# A helical minibinder against an Enterobacteriaceae alcohol dehydrogenase

The starting design is a 69-residue minibinder whose three helices lie against a largely helical face of an alcohol dehydrogenase from Enterobacteriaceae. All structures and binding outcomes here are computed predictions, with no assay behind them.

Target sequence: MTSALNVMWAATQALNGLIGAGVPQDWATHMLGHELTAMHGLDHAQTLAIILPALWNEKRDVKRAKLLQYAERVWNITDGSDDERIDAAIAATRHFFEQMGVPTRLSDYGLDGSSIPALLAKLEAHGCKNLGENQDITLDVSRRIYEAAR

Starting design: SYAARLRGSAEMRRILANGMRRMVDVLEEMLREETDEEEREDLREAIRALKRKLVETAGPGDPPVDLRV

Predicted complex (target, then binder):
């Protein structure tokens, strides 16, 4: 197992232990990441690093309580407004992945976003038109997540 | 806004080091409970990688890093 895979596995396990199940195991994150693996050959650690920060930012209002818990329990971020703390937690998450050698943008992998329509077509073909536990991640939301990850 | 909160590499460095320490603590607890040797070796490799990065990230005044796994 490569160092990048070990780091992502470790981050997932630590998040599960610190804040409970759900955040790193979000089905939407895994499905959006899986299409990147299927189309572009990225491994699981890479797809998580690309999708997670963008998805968290897009769904910050729905996930507010969990993101605030994540900010405090993982990063000890307790100062500032809710949005400032969430911003800091997402920034810390990106910096962590990059320090561990896992870039967080599609462009870091030589992908300019031109495949996003094809990725969305694959999601639709697989029945992934309403992802997330509240079924609120439509294809248009998925498009915005991939675009934010460019 | 988050850029203003993260001004200066020192603050971000402390945030990252703190998070890495917490991740190591959780993984070490998991290692104590894990019985499958292949899973135990995966945990050890993850702990080593995090500890090496934590040493690089920690600054003066931070707690020392126990590199044993």
């Amino acid at each position: 197992m490569t160092s990048a895979l070990n780091v992502m596995w470790a981050a997932t396990q630590a998040l599960n232990g610190l804040i409970g199940a759900g955040v790193p195991q979000d089905w939407a994150t895994h499905m959006l990441g899986h299409e990147l693996t299927a189309m572009h050959g990225l491994d699981h650690a890479q797809t998580l690093a690309i999708i997670l920060p963008a998805l968290w930012n897009e769904k910050r209002d729905v996930k507010r309580a969990k993101l605030l818990q994540y900010a405090e329990r993982v990063w000890n971020i307790t100062d500032g407004s809710d949005d400032e703390r969430i911003d800091a937690a997402i920034a810390a998450t990106r910096h962590f992945f990059e320090q561990m050698g896992v870039p967080t943008r599609l462009s870091d992998y030589g992908l300019d976003g031109s495949s996003i329509p094809a990725l969305l077509a694959k999601l639709e073909a697989h029945g992934c038109k309403n992802l997330g536990e509240n079924q609120d991640i439509t294809l248009d939301v998925s498009r915005r997540i991939y675009e934010a990850a460019r | 806004s988050y850029a203003a909160r993260l001004r200066g590499s020192a603050e971000m460095r402390r945030i990252l080091a703190n998070g890495m320490r917490r991740m190591v603590d959780v993984l070490e607890e998991m290692l104590r409970e894990e019985t499958d040797e292949e899973e135990r070796e995966d945990l050890r490799e993850a702990i080593r990688a995090l500890k090496r990065k934590l040493v690089e990230t920690a600054g003066p005044g931070d707690p020392p890093v126990d590199l044993r796994v």

The binder's second helix runs through the middle of the interface. Its Leu16 nestles among target Trp75, Ala92, His95 and Phe96, while Met12, Ile15, Met20 and Met23 cover the surrounding surface. Binder Arg22 hydrogen-bonds to target Asn76 and the backbone of Glu72 and Arg73. Farther along, binder Val26, Leu27 and Met30 follow the target helix bearing Ala10, Gln13, Ala14 and Leu18.

The other helices flank this strip. The first rests on target Asp87 and Ala88, and the third brings Leu50 to target Phe96 and Lys53 to target Gln99 and Met100. Each step alters the binder and is compared with the parent sequence, the best design up to that point.

## Step 1: Leucine 16 to histidine

Predicted binding strength for the leucine 16 to histidine variant is far lower than for the parent sequence. Leucine fills the space between target Trp75, Ala92, His95 and Phe96, whereas the variant cannot be placed reliably at all. A rigid, polar ring probably fits poorly among those aromatic side chains.

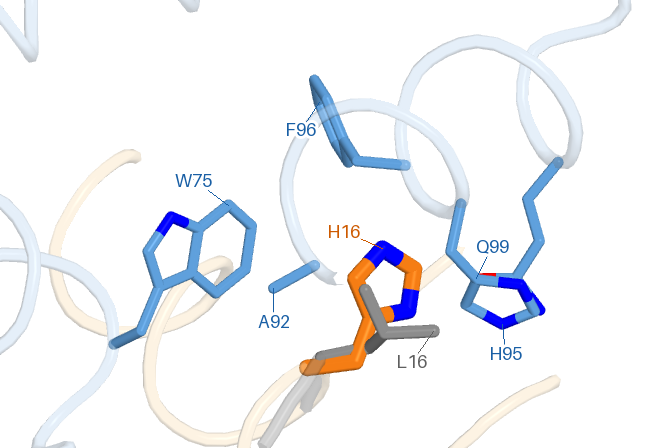
Leucine 16 to histidine near target Trp75, His95 and Phe96, with the old side chain gray, the new one orange and target residues blue. Each close-up shows one of several predicted models, with close polar atoms joined by dashes; the text follows the consensus of the predictions, so the two can differ.

## Step 2: Glutamate 45 to alanine

After glutamate 45 to alanine, modelled binding remains comparable. Both side chains only graze target Asn6 from the third helix, so there seems little to lose by removing the carboxylate. The starting design stays the parent.

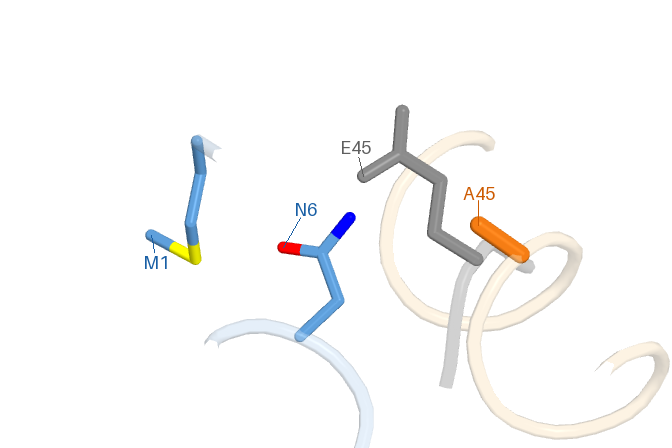
Glutamate 45 to alanine, with target Met1 and Asn6.

## Step 3: Leucine 16 to aspartate, glutamate 45 to arginine

Carrying leucine 16 to aspartate and glutamate 45 to arginine, the design is predicted to bind far worse than the parent sequence. No dependable complex emerges. Burying a charge against target Trp75 and Phe96 is the likelier cause, though the peripheral charge reversal at position 45 is not tested separately.

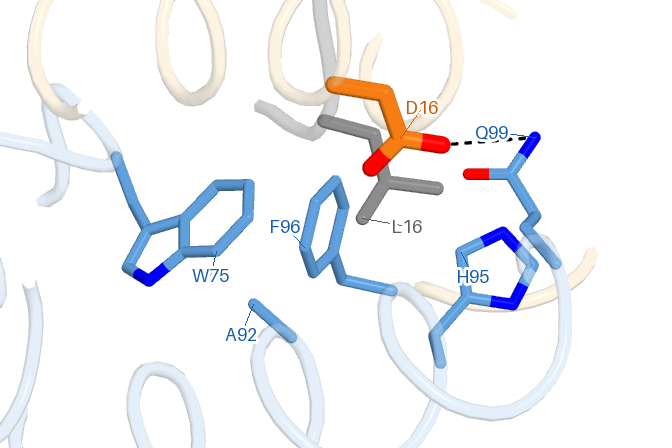
Leucine 16 to aspartate, with target Trp75, Ala92, His95 and Phe96.

## Step 4: Asparagine 18 to threonine

For asparagine 18 to threonine, the computed verdict is a gain. Either residue merely skims target Val74, Trp75 and Asn76, so direct contacts do not explain it. Binder Arg22, one turn along the second helix, now reaches target Leu18, which may reflect a subtle resettling. Thr18 is carried forward.

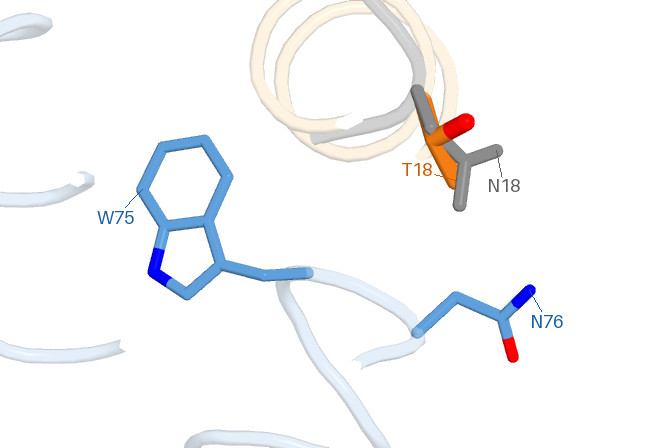
Asparagine 18 to threonine, with target Trp75 and Asn76.

## Step 5: Glutamate 45 to aspartate, alanine 49 to arginine

Glutamate 45 to aspartate with alanine 49 to arginine makes for essentially unchanged predicted binding. Both third-helix positions start with marginal contact. Asp45 now hydrogen-bonds to target Asn6, while Arg49 bonds to target Ser3 and leans on Val7. Such edge bonds may do little more than replace bonds to water, and neither substitution is kept.

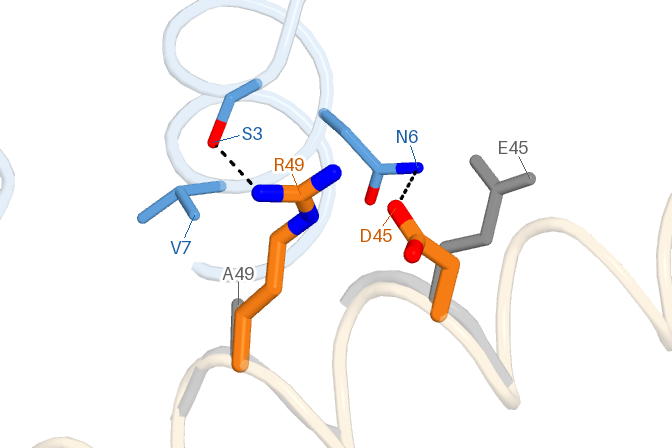
Alanine 49 to arginine and glutamate 45 to aspartate, with target Ser3, Asn6 and Val7.

## Step 6: Leucine 16 to phenylalanine, glutamate 45 to lysine

For leucine 16 to phenylalanine with glutamate 45 to lysine, the binding prediction is unfavorable. Phe16 retains target Trp75, His95 and Phe96 but trades Ala92 for Gln99, as though too large to sit where leucine does. Binder Arg22 loses target Leu18 and gains a bond to Asn76. Lys45 stays peripheral, making the ring the more plausible cause.

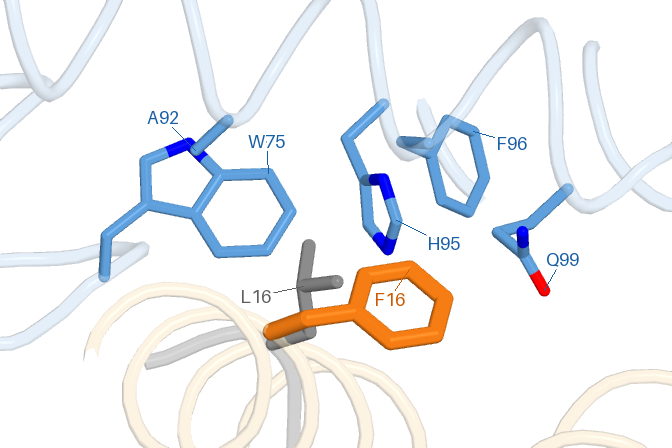
Leucine 16 to phenylalanine, with target Trp75, Ala92, Phe96 and Gln99.

## Step 7: Alanine 10 to proline, methionine 20 to lysine

With alanine 10 to proline and methionine 20 to lysine, computed binding strength is higher than for the parent sequence. Lysine's hydrocarbon stem preserves methionine's contact with target Phe96, and its amine adds a hydrogen bond to Gln99. Position 10 makes no lasting target contact either way, though proline might steady the start of the second helix. Both go forward, their shares unresolved.

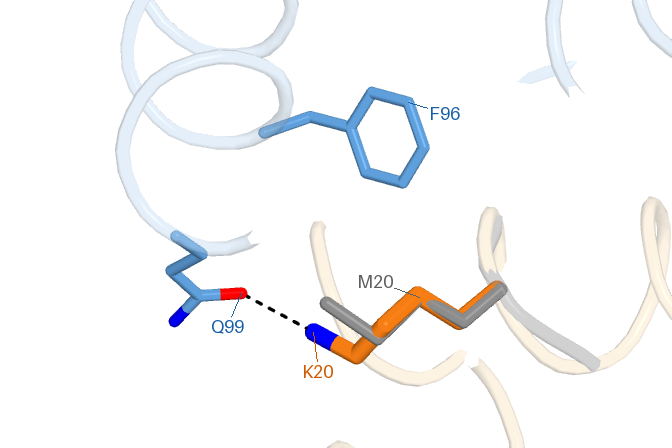
Methionine 20 to lysine, with target Phe96 and Gln99.

## Step 8: Leucine 16 to valine, threonine 18 to arginine

After leucine 16 to valine and threonine 18 to arginine, predicted binding deteriorates. Val16 keeps leucine's partners, and Arg18 only brushes target Asn76. Elsewhere, binder Arg7 leaves target His95, and Arg22 loses its hold on target Glu72 and Asn76. New contacts with target Trp9, Gln13 and Gly17 apparently fail to compensate. Either substitution could drive this shift.

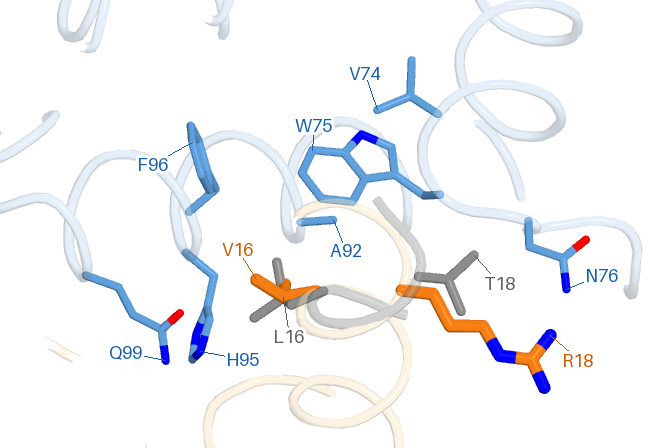
Leucine 16 to valine and threonine 18 to arginine, with target Trp75, Asn76 and Phe96.

## Step 9: Methionine 23 to leucine

Carrying methionine 23 to leucine, the design is expected to bind like the parent sequence. This second-helix residue keeps target Phe96 but exchanges Ala14 and Trp75 for Ala11. Binder Leu50 gains target Val7, while Leu27 loses target Ala14 and Glu45 loses the bond it now makes to target Asn6 in the parent. The trade looks even, and Met23 stays.

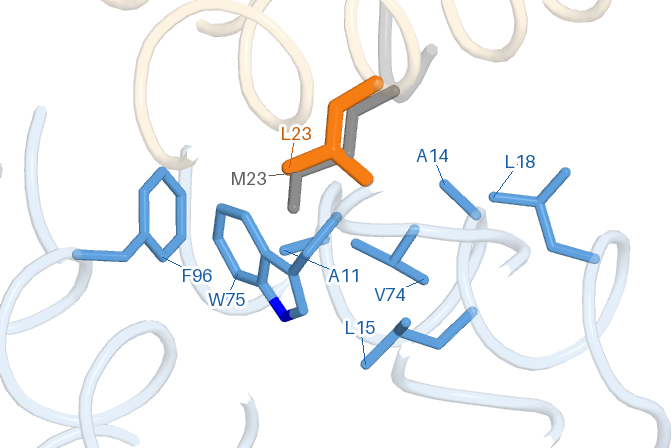
Methionine 23 to leucine, with target Ala11, Ala14, Trp75 and Phe96.

## Step 10: Methionine 30 to leucine

Methionine 30 to leucine comes out neutral in the prediction. Late in the second helix, the shorter side chain largely withdraws from target Gln13, and binder Leu27 slips off target Ala14. Neither contact appears decisive, and the parent is retained.

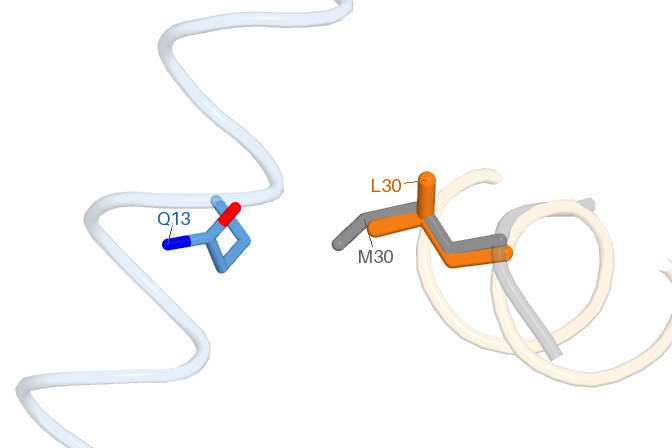
Methionine 30 to leucine, with target Gln13.

## Step 11: Glutamate 45 to alanine

On the current parent sequence, glutamate 45 to alanine leaves modelled affinity about the same. This time it removes a hydrogen bond to target Asn6, along with binder Leu27's contact with target Ala14. That edge bond seems worth little. The substitution is not adopted.

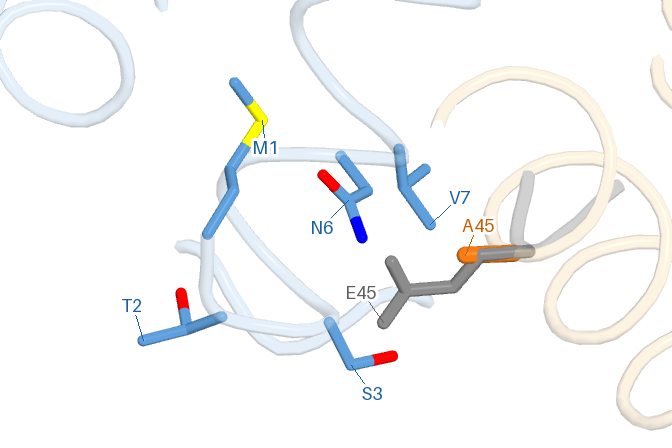
Glutamate 45 to alanine, with target Ser3, Asn6 and Val7.

## Step 12: Lysine 20 to methionine, glutamate 45 to glutamine

For lysine 20 to methionine with glutamate 45 to glutamine, the computed verdict is unfavorable. Met20 still lies against target Phe96, but its hydrogen bond to target Gln99 disappears, as does position 45's bond to target Asn6. Since the latter seems dispensable in step 11, the loss points toward Lys20.

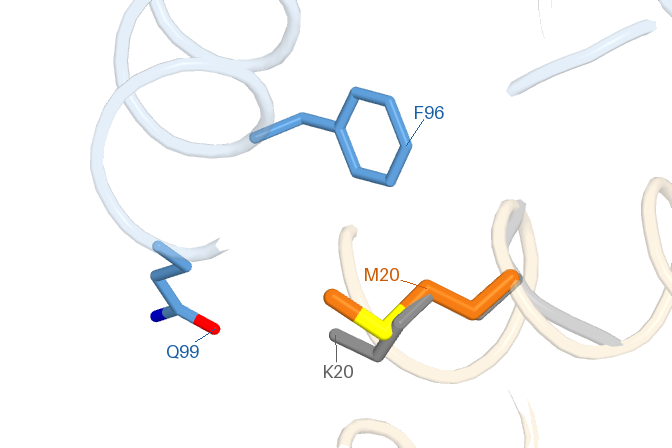
Lysine 20 to methionine, with target Phe96 and Gln99.

## Step 13: Threonine 18 to tryptophan, arginine 22 to isoleucine

With threonine 18 to tryptophan and arginine 22 to isoleucine, predicted binding strength falls below that of the parent sequence. Trp18 settles against target Trp75 and Asn76, which threonine hardly reaches. Ile22, however, cannot reproduce arginine's bonds to the backbone of target Glu72 and Arg73, and contacts with target Leu18, Ala14 and Asn6 also fade. Losing that anchor plausibly outweighs the added aromatic surface.

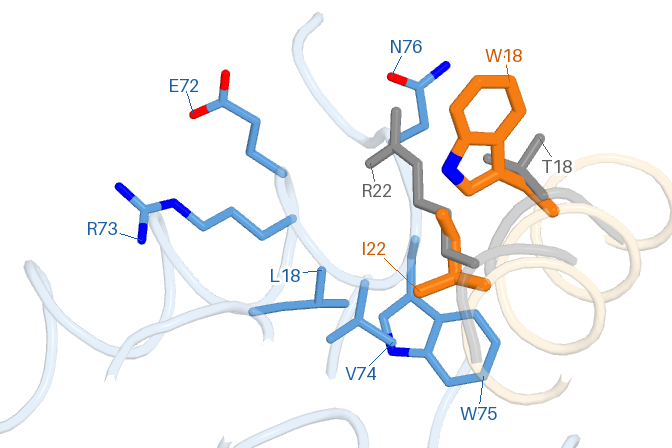
Arginine 22 to isoleucine and threonine 18 to tryptophan, with target Glu72, Arg73, Trp75 and Asn76.

## Step 14: Threonine 18 to asparagine, lysine 20 to methionine

After threonine 18 to asparagine and lysine 20 to methionine, modelled binding weakens. Position 18 remains marginal, while position 20 keeps target Phe96 and again forfeits the Gln99 bond. Only Pro10 distinguishes this variant from the start, so proline alone cannot account for the parent's advantage.

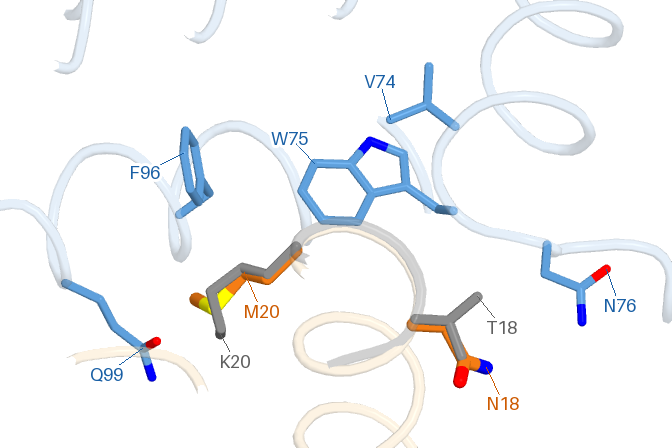
Lysine 20 to methionine and threonine 18 to asparagine, with target Trp75, Asn76, Phe96 and Gln99.

## Step 15: Glutamate 38 to isoleucine

Carrying glutamate 38 to isoleucine, the design is predicted to bind much like the parent sequence. Neither side chain engages the target consistently from this spot on the third helix, so the added hydrophobic surface presumably finds no partner. Binder Leu27 loses target Ala14, and Glu38 stays.

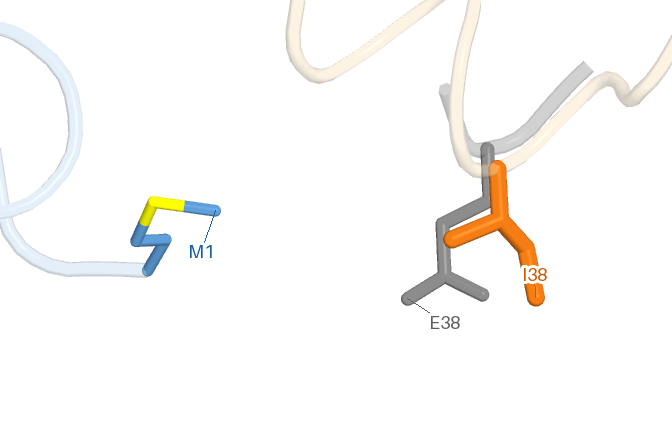
Glutamate 38 to isoleucine, with target Met1.

## Step 16: Leucine 16 to phenylalanine, leucine 50 to aspartate

Leucine 16 to phenylalanine with leucine 50 to aspartate gives a large computed loss, with no trustworthy binding geometry. In the parent, both leucines touch target Phe96, and Leu50 also meets target Met100. Crowding one side of Phe96 while putting a charge on another probably disrupts the central patch, though the effects are not separated.

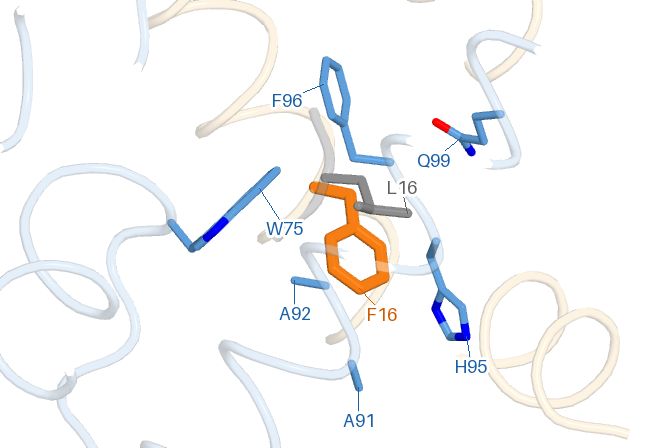
Leucine 16 to phenylalanine, overlaid on the parent's pose, with target Trp75, His95 and Phe96.

## Step 17: Alanine 46 to methionine

Alanine 46 to methionine makes for an equivalent binder in the prediction. Alanine scarcely reaches target Val7 and Ala10 from the third helix, whereas methionine extends onto Asn6 and Ala10. Binder Arg22 gains a bond to target Asn76, and Leu27 loses target Ala14. Extra coverage at this edge seems to add little, so the parent stands.

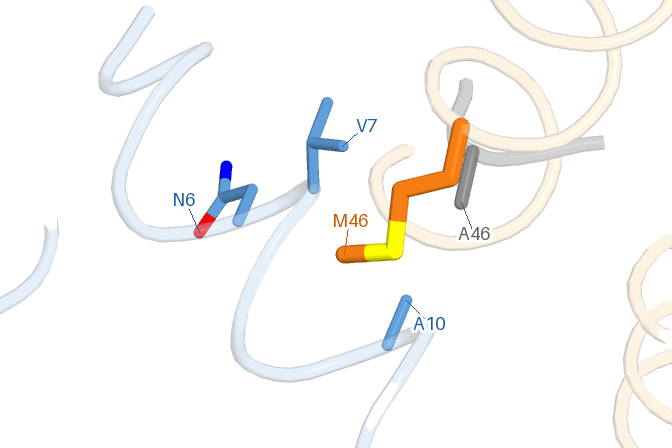
Alanine 46 to methionine, with target Asn6, Val7 and Ala10.

## Step 18: Lysine 53 to asparagine

For lysine 53 to asparagine, the predicted verdict is neutral. Asparagine no longer lies along target Gln99, but preserves the bond to its backbone and the contact with Met100. A hydrogen-bond donor apparently suffices at this third-helix position, even without a charge. Lys53 is retained.

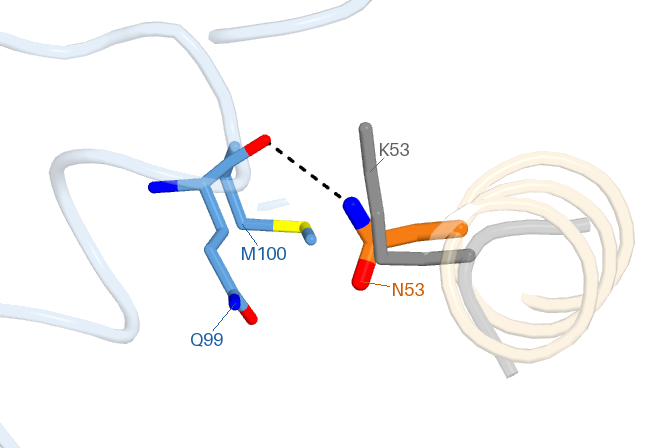
Lysine 53 to asparagine, with target Gln99 and Met100.

## Step 19: Leucine 16 to threonine

Computed binding strength for leucine 16 to threonine is about level with the parent sequence. Thr16 keeps target Trp75, Ala92 and His95 but falls short of Phe96. Binder Arg22 gains a bond to target Asn76, while Arg7 and Leu27 lose target His95 and Ala14, respectively. The pocket seems to tolerate a compact, uncharged residue even with a hydroxyl, which cautions against blaming the similarly shaped valine alone in step 8. Leu16 stays.

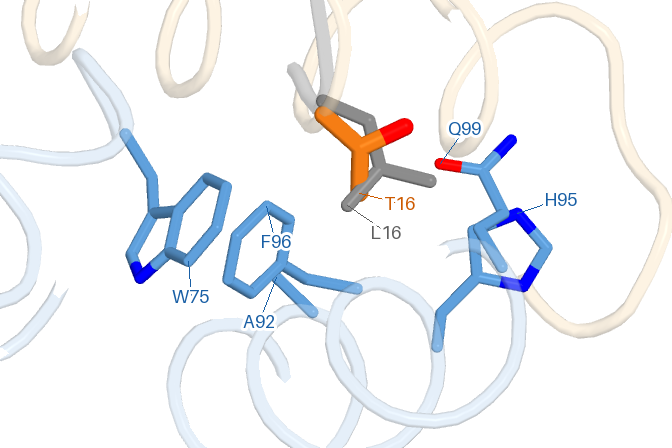
Leucine 16 to threonine, with target Trp75, Ala92, His95 and Phe96.

## The final design and what the target wants

The best design is the one from step 7, combining alanine 10 to proline, asparagine 18 to threonine and methionine 20 to lysine. It is predicted to bind far better than the start, and its interface is modelled with confidence.

Final design: SYAARLRGSPEMRRILATGKRRMVDVLEEMLREETDEEEREDLREAIRALKRKLVETAGPGDPPVDLRV

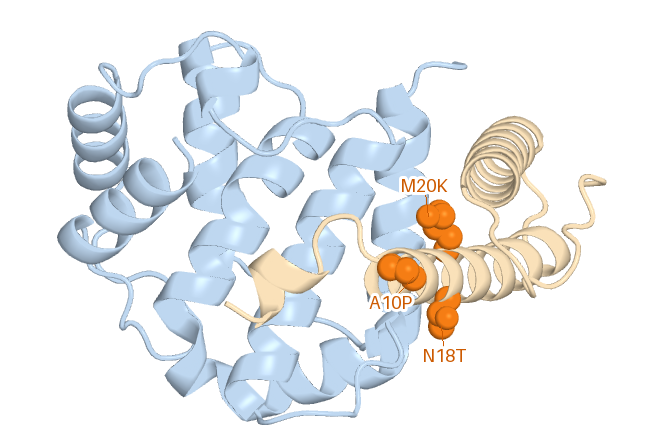
The whole final complex, with the target pale blue, the binder pale orange and the side chains changed from the start as orange spheres.

The predictions favor a hydrophobic binder face over target Trp75, Ala92, His95 and Phe96, supplied by Met12, Ile15, Leu16, Met23 and Leu50. Binder position 16 suits an uncharged side chain of modest size, either leucine or threonine, and position 23 accepts methionine or leucine.

Around that core, they favor side chains that combine surface contact with a hydrogen bond: Lys20 crossing target Phe96 to Gln99, Arg22 reaching the backbone of target Glu72 and Arg73, and lysine or asparagine at position 53. The cases for Lys20 and Arg22 rest on paired substitutions, and Pro10's own contribution is unknown. Thr18 is the only gain isolated by a single substitution, despite hardly touching the target.

The predictions argue against rings at binder position 16 and, from paired substitutions, against aspartate at 16 or 50 and the removal of Lys20 or Arg22. Changes confined to positions 30, 38, 45, 46 and 49 leave expected binding about the same, even when they add contacts.